# Nanobody mutations against a DUF86 domain-containing protein

Target, a DUF86 domain-containing protein from unclassified Zunongwangia: MKNSLGYIQDMLEHISYIKDFLFDVSEEELSKNKEKEFAIIRSFEVIGEAGKKVDKHLKLKYPGIPWRKMAGFRDILIHDYDRVITEILWITATKELPPLKAQLLQIIEDES

Starting nanobody, numbered sequentially: EVQLVESGGGLVQAGGSLRLSCVASGITLKGRMVAWYRQPPGNERDWVATILDEDTVYADSVKGRFTVSRDNAKNTLYLQMNSLEPEDTATYYCWDDQDRIWGQGTLVTVSS

A model of the two together, with the target as the first chain:
Amino acid sequence: MKNSLGYIQDMLEHISYIKDFLFDVSEEELSKNKEKEFAIIRSFEVIGEAGKKVDKHLKLKYPGIPWRKMAGFRDILIHDYDRVITEILWITATKELPPLKAQLLQIIEDES
Amino acid sequence: EVQLVESGGGLVQAGGSLRLSCVASGITLKGRMVAWYRQPPGNERDWVATILDEDTVYADSVKGRFTVSRDNAKNTLYLQMNSLEPEDTATYYCWDDQDRIWGQGTLVTVSS
């Protein structure tokens, strides 16, 4: 059975994948690349699902991390219209993931 | 309009006790993850304690001395601070995870 730090490592791994997928890529280029969009959406799903599995006690130690928002990433990204999804993917990946990564790395350092 | 208002701060001698209050309006605190933070003079804001339902978690520096509690009828979060030390001098803030808002803070000064 994987523990909470293992789920946090899964989240970090997928944050890293998203960064790799977007390396030297514009938002316009992303909108024209369905394979990359699907890969990024899948990684956001893993981040959200892994976040749900982090135990409550640990979440309470780090209340500034947006645990609730992460659990809903898939729902935010998979609405009924394709163009809005790309824009949300881009903003989430470029603006929200970097501070989240830093916070998750801090948990690993503190709890290891 | 959602608002958190802290009160109860003041000057107290080392070894003394103080109870802080955080009154919420525009939201109901029951069922929410709510936390206390503090910002010592000239320093960054530090996490102090979190409450969600009946679960509470404390920073190592305050364990055994501070108790967080909630009165749902008054829509109020409390922080009971005992055995105060000069290092507890800070502006204390409450934080609501769901709306991600801070109160305005209440100053606690612990004199030696």
């Amino acid at each position: 059975m994987k523990n909470s730090l293992g789920y946090i490592q899964d989240m970090l791994e997928h944050i890293s994948y998203i960064k790799d997928f977007l390396f030297d890529v514009s938002e316009e280029e992303l909108s024209k690349n369905k394979e990359k969009e699907f890969a990024i959406i899948r990684s956001f799903e893993v981040i959200g699902e892994a976040g749900k599995k982090v135990d409550k006690h640990l979440k309470l130690k780090y209340p500034g991390i947006p645990w609730r928002k992460m659990a809903g990433f898939r729902d935010i990204l998979i609405h009924d219209y394709d163009r809005v999804i790309t824009e949300i993917l881009w903003i989430t990946a470029t603006k929200e993931l970097p501070p989240l990564k830093a916070q998750l790395l801090q948990i690993i350092e503190d709890e290891s | 309009e959602v608002q958190l208002v802290e009160s109860g701060g003041g000057l107290v001698q080392a070894g003394g006790s103080l109870r802080l209050s955080c009154v919420a309006s525009g939201i109901t605190l029951k069922g929410r993850m709510v936390a206390w933070y503090r910002q010592p003079p000239g320093n960054e804001r530090d996490w102090v304690a979190t409450i969600l339902d009946e679960d509470t978690v404390y920073a190592d520096s305050v364990k055994g001395r501070f108790t967080v509690s909630r009165d749902n009828a008054k829509n109020t979060l409390y922080l009971q601070m005992n055995s105060l030390e000069p290092e507890d001098t800070a502006t204390y803030y409450c934080w609501d995870d769901q709306d991600r808002i801070w109160g305005q803070g209440t100053l606690v000064t612990v004199s030696s």

All structures and binding effects here are computed, not measured.

## D to N at position 97

The binder's D97, in CDR3, only grazes the target's P63 and I65. Would you call D to N a predicted gain or loss for binding?

Seemingly a gain, so it enters the working design. N97 hydrogen-bonds to the backbone of both residues, probably because an amide can donate hydrogen bonds where a carboxylate cannot. The binder's M33 also gains contact with target K59 and W67.

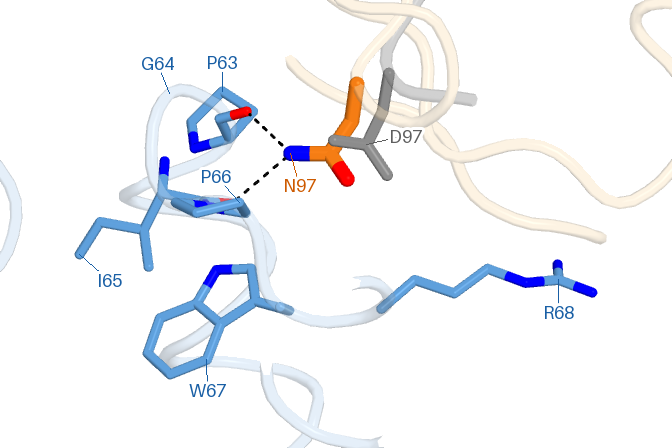
D to N at position 97 beside target P63 to R68, with the old side chain gray, the new orange and the target blue. Only one of the repeated predictions is pictured each time, with dashes for its possible hydrogen bonds; the text counts only contacts that most of the models share.

## T to R at position 50, N to P at position 97

The binder's T50, in CDR2, touches target L60 and hydrogen-bonds to its backbone, while N97 bonds to target P63 and I65. Is this pair a predicted gain, a loss or neutral?

A large loss, with no reliable placement. Proline cannot donate hydrogen bonds and arginine may be too long, so either could be responsible.

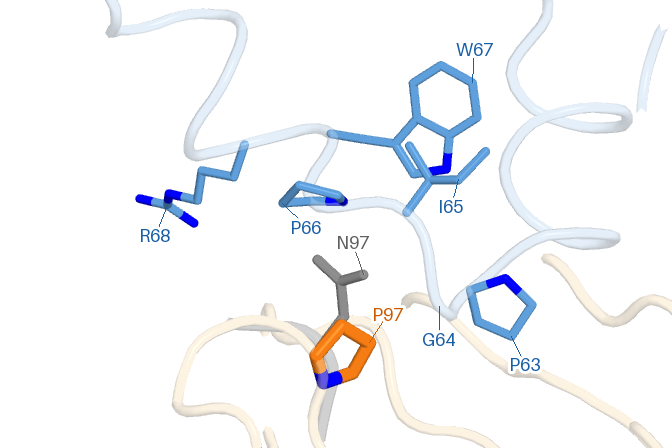
N to P at position 97, overlaid on the earlier pose near target P63 to R68.

## A to M at position 35

The binder's A35, in CDR1, rests against target P63. Should methionine help, hurt or do nothing?

It hurts the prediction badly, leaving no dependable pose. The proline probably needs the room that alanine leaves.

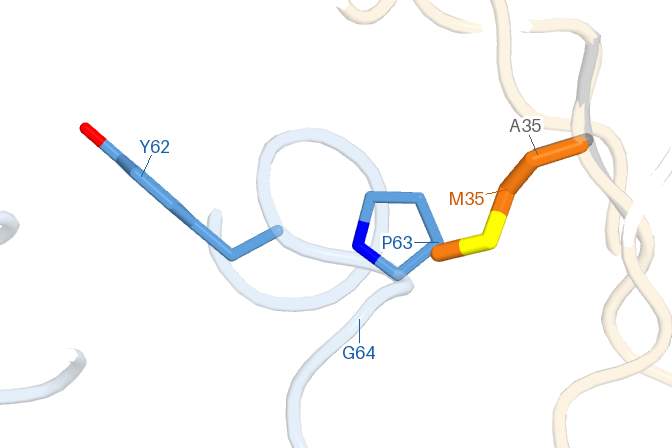
A to M at position 35, overlaid on the earlier pose near target Y62 to G64.

## T to Y at position 50, L to Q at position 52

The binder's T50 bonds to target L60, and its CDR2 neighbor L52 touches target K56 and L60. What do these mutations do to predicted affinity?

They reduce it sharply, and no convincing complex emerges. Tyrosine may crowd the site, while glutamine gives up a nonpolar surface.

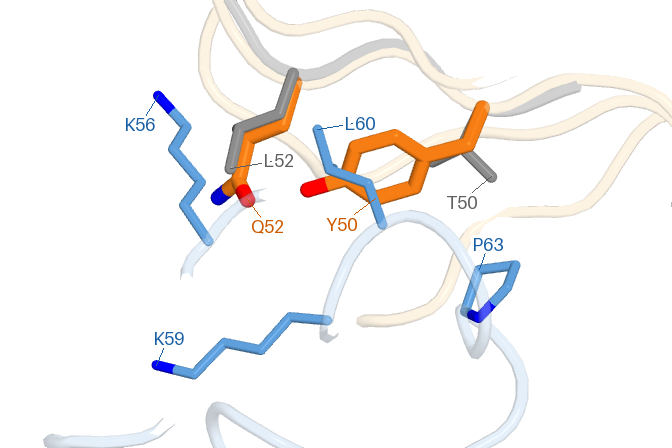
Y50 and Q52 replacing T and L, overlaid on the earlier pose near target K56, L60 and P63.

## V to T at position 57, Q to R at position 98

The binder's V57, in CDR2, touches target H57 and L60. Its Q98, in CDR3, lies against target R68 and hydrogen-bonds to it. Could this pair tighten the hold?

No, the modelled hold is much looser, and the pose shifts. T57 meets target L60 and K61, while R98 sits against R68, where like charges plausibly repel.

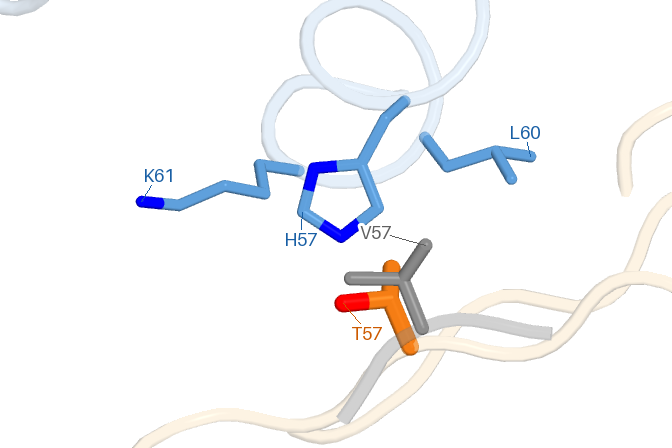
V to T at position 57 beside target H57, L60 and K61.

## T to I at position 50, D to Q at position 55

The binder's T50 bonds to target L60, and D55, in CDR2, forms a salt bridge with target K56. How is predicted binding affected?

Very negatively, with the pose left uncertain. Losing the hydroxyl, the negative charge or both could explain it.

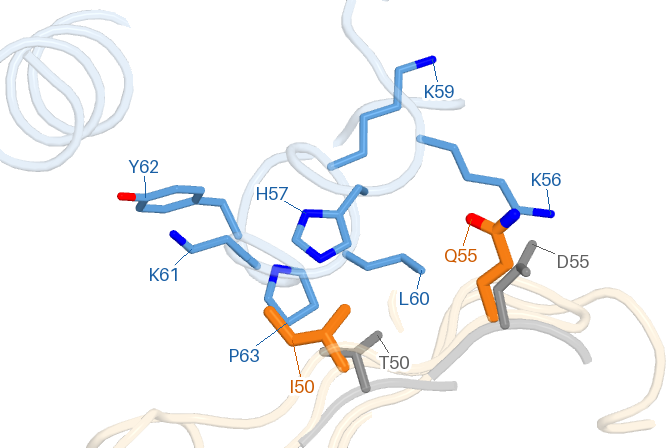
I50 and Q55 replacing T and D, overlaid on the earlier pose near target K56, L60 and P63.

## G to D at position 31, V to A at position 57

The binder's G31, in CDR1, has no lasting target contact, while V57 touches target H57 and L60. Would you expect a gain or a loss?

A predicted gain, and both mutations join the working design. D31 makes no lasting contact either, A57 keeps only L60, and the binder's L52 loses L60. These contacts do not explain the improvement.

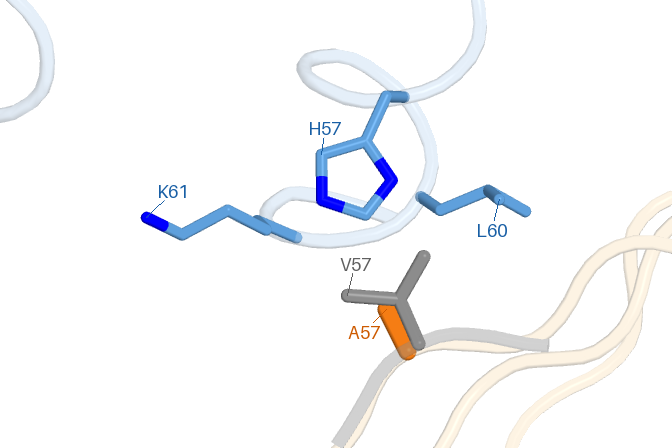
V to A at position 57 beside target H57, L60 and K61.

## D to G at position 31, N to D at position 97

The binder's D31 has no stable partner, while N97 bonds to the target backbone at P63 and I65. Are these reversions a predicted gain, a loss or neutral?

A large loss. G31 brushes target R68, and D97 only skims P63, I65 and P66. The binder's M33 loses target K59 and W67, and its D53 loses a salt bridge to K56. This fits a need for the amide, though position 31 may contribute.

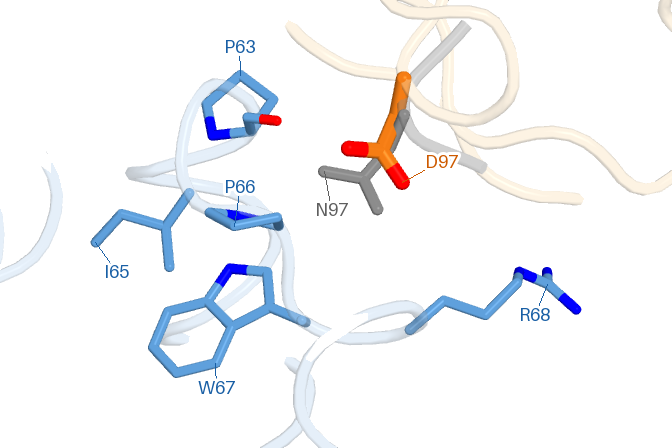
N to D at position 97 beside target P63 and I65 to R68.

## T to D at position 50, T to A at position 56

The binder's T50 bonds to target L60 and now also touches P63. Its T56, in CDR2, grazes L60. Should this pair help, hurt or do nothing?

It hurts predicted binding greatly, and no trustworthy pose remains. A charge beside leucine and proline is the likelier cause, though untested alone.

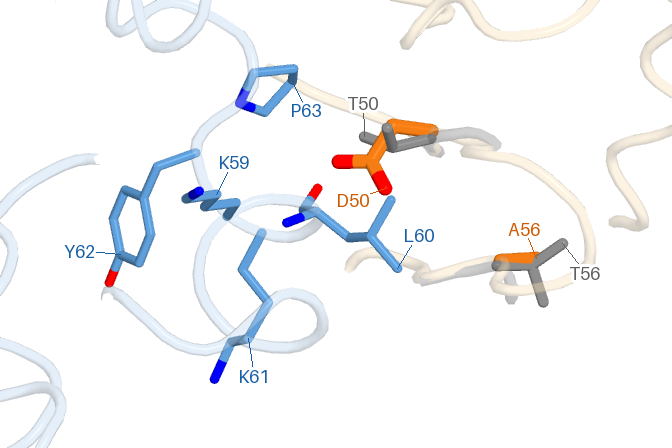
D50 and A56 replacing threonines, overlaid on the earlier pose near target K59 to P63.

## T to K at position 50, L to F at position 52

The binder's T50 sits against target L60 and P63, and L52 against K56. What happens to predicted affinity?

It falls steeply, and the nanobody lands elsewhere. K50 bonds to the backbone of target L22, F23 and V25, while F52 meets target T94 and P98. The larger side chains may not fit the original site.

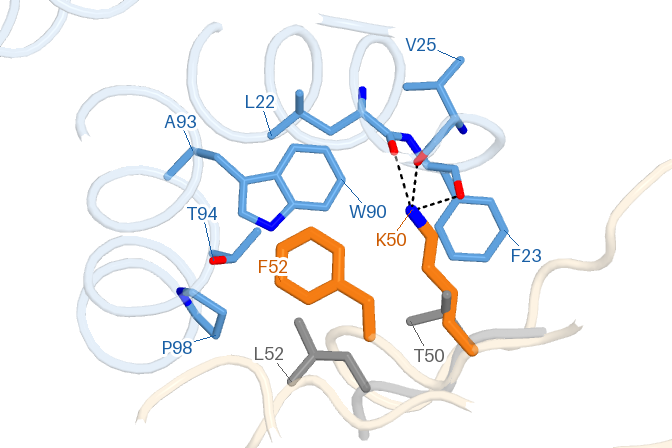
K50 and F52 replacing T and L near target L22, F23, V25, T94 and P98, with the old binder overlaid on the new pose.

## L to M at position 52, R to Y at position 100

The binder's L52 touches target K56. Its R100, in CDR3, lies on target P66 and bonds to the backbone of G64. Could these mutations give a tighter hold?

No, the predicted hold is looser. M52 keeps K56, and Y100 touches target P66 and K69, bonding to the latter's backbone. Losing the G64 bond may matter, but the contacts give no clear explanation.

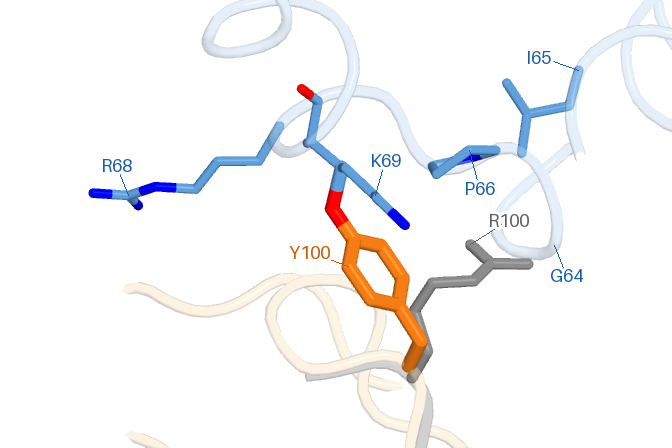
R to Y at position 100 beside target G64, P66 and K69.

## Q to E at position 98, R to Q at position 100

The binder's Q98 rests against target R68, while R100 contacts target P66 and G64. How is modelled binding affected?

Positively, so the working design takes both. E98 forms a salt bridge with R68, and Q100 keeps P66 without the G64 bond, which is evidently dispensable here. Both mutations make CDR3 more negative, probably suiting this basic patch.

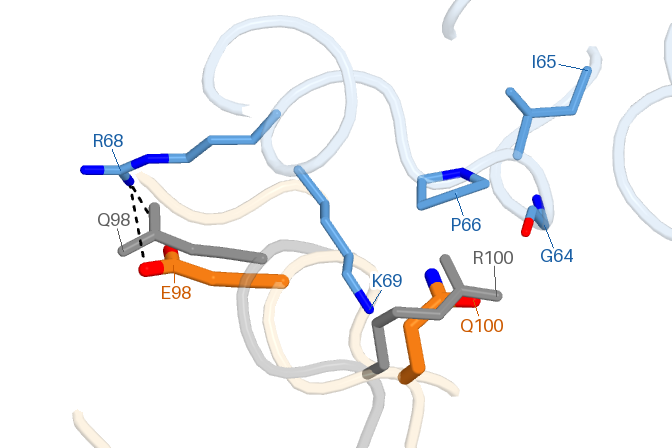
E98 and Q100 replacing Q and R beside target P66, R68 and K69.

## A to I at position 35, D to Y at position 55

The binder's A35 touches target P63, and D55 pairs with target K56. In your view, is this a gain or a loss?

Seemingly a heavy loss, since no credible complex is predicted. Isoleucine may crowd P63, and tyrosine cannot keep the salt bridge.

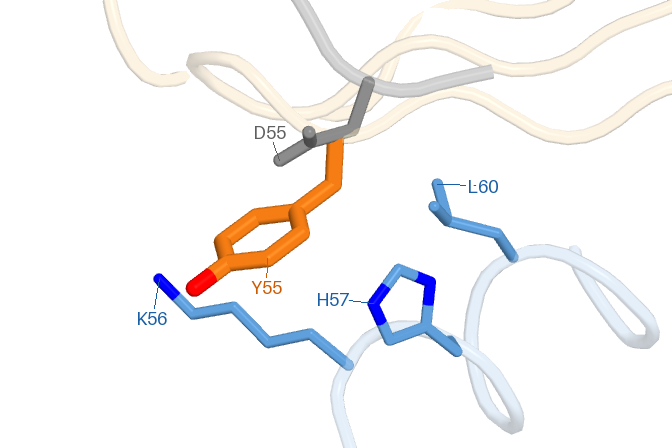
D to Y at position 55 near target K56, H57 and L60.

## W to R at position 95, N to I at position 97

The binder's W95, in CDR3, covers target P63 and G64 and bonds to the P63 backbone. N97 bonds to target P63 and I65. Is the predicted result a gain, a loss or neutral?

A large loss. R95 merely brushes G64, and I97 touches P63 without hydrogen bonding. The binder's M33 loses target K59 and W67, and A35 loses P63, suggesting that the whole grip on this loop loosens.

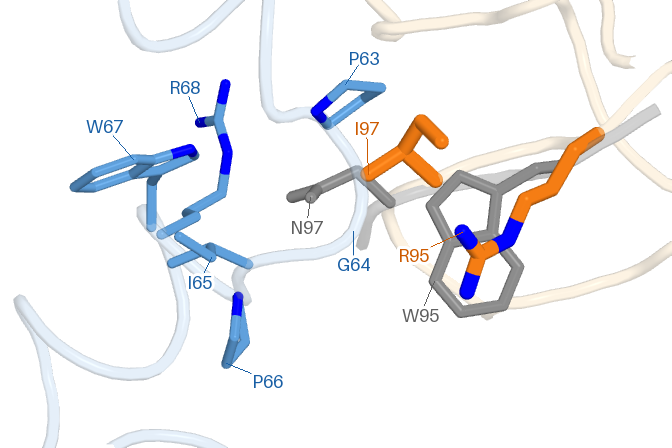
R95 and I97 replacing W and N beside target P63 to R68.

## T to F at position 50, D to Q at position 53

The binder's T50 bonds to target L60, and D53, in CDR2, pairs with target K56. Should these mutations help, hurt or do nothing?

They hurt the prediction severely, leaving the placement unresolved. Added bulk, a missing hydroxyl and a lost charge are all plausible causes.

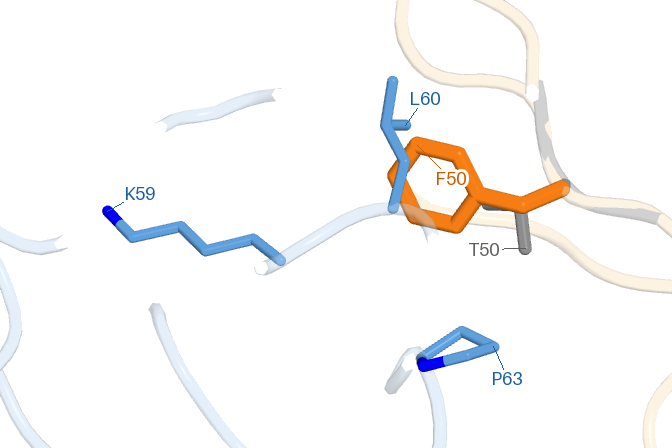
T to F at position 50, overlaid on the earlier pose near target K59, L60 and P63.

## T to W at position 50

The binder's T50 nestles against target L60 and P63, bonding to the L60 backbone. What does tryptophan alone do to predicted affinity?

It reduces it greatly, with no reliable pose. Since every replacement tried here accompanies a loss, this spot probably needs both threonine's compactness and its hydroxyl.

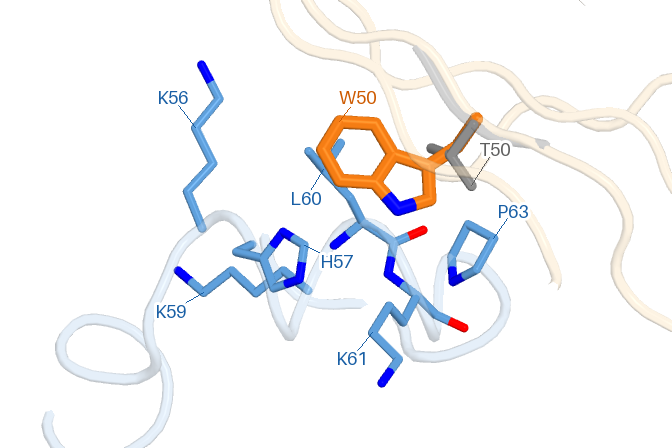
T to W at position 50, overlaid on the earlier pose near target K59, L60 and P63.

## What the target wants

The best design carries D31, A57, N97, E98 and Q100. Its modelled interface is confident, and its predicted binding is far better than the start's.

Final sequence: EVQLVESGGGLVQAGGSLRLSCVASGITLKDRMVAWYRQPPGNERDWVATILDEDTAYADSVKGRFTVSRDNAKNTLYLQMNSLEPEDTATYYCWDNEDQIWGQGTLVTVSS

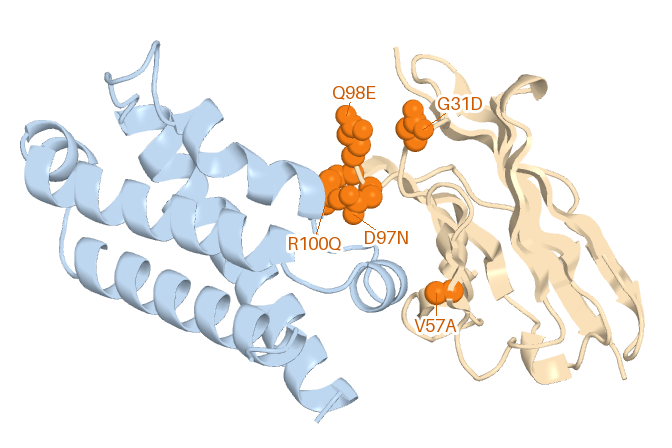
The final complex, with the target pale blue, the binder pale orange and mutated side chains as orange spheres.

The predictions favor a close fit around target L60 and the P63 to P66 loop. The binder's M33, Y37, W47 and W95 surround P63, alongside a small alanine at 35. Threonine at 50 and an amide at 97 supply hydrogen bonds to the target backbone.

On the flanks, they favor acidic binder residues: D53 and D55 facing target K56, and E98 facing R68. Binder L52 rests on K56, A57 on L60 and Q100 on P66. The mutations at 31, 57, 98 and 100 arrive in pairs, so their individual value is unknown.

The clearest things to avoid are bulk at binder positions 35 and 50 and losing the amide at 97. Paired mutations also argue against a positive charge at 98, replacing W95, or removing the acids facing target K56.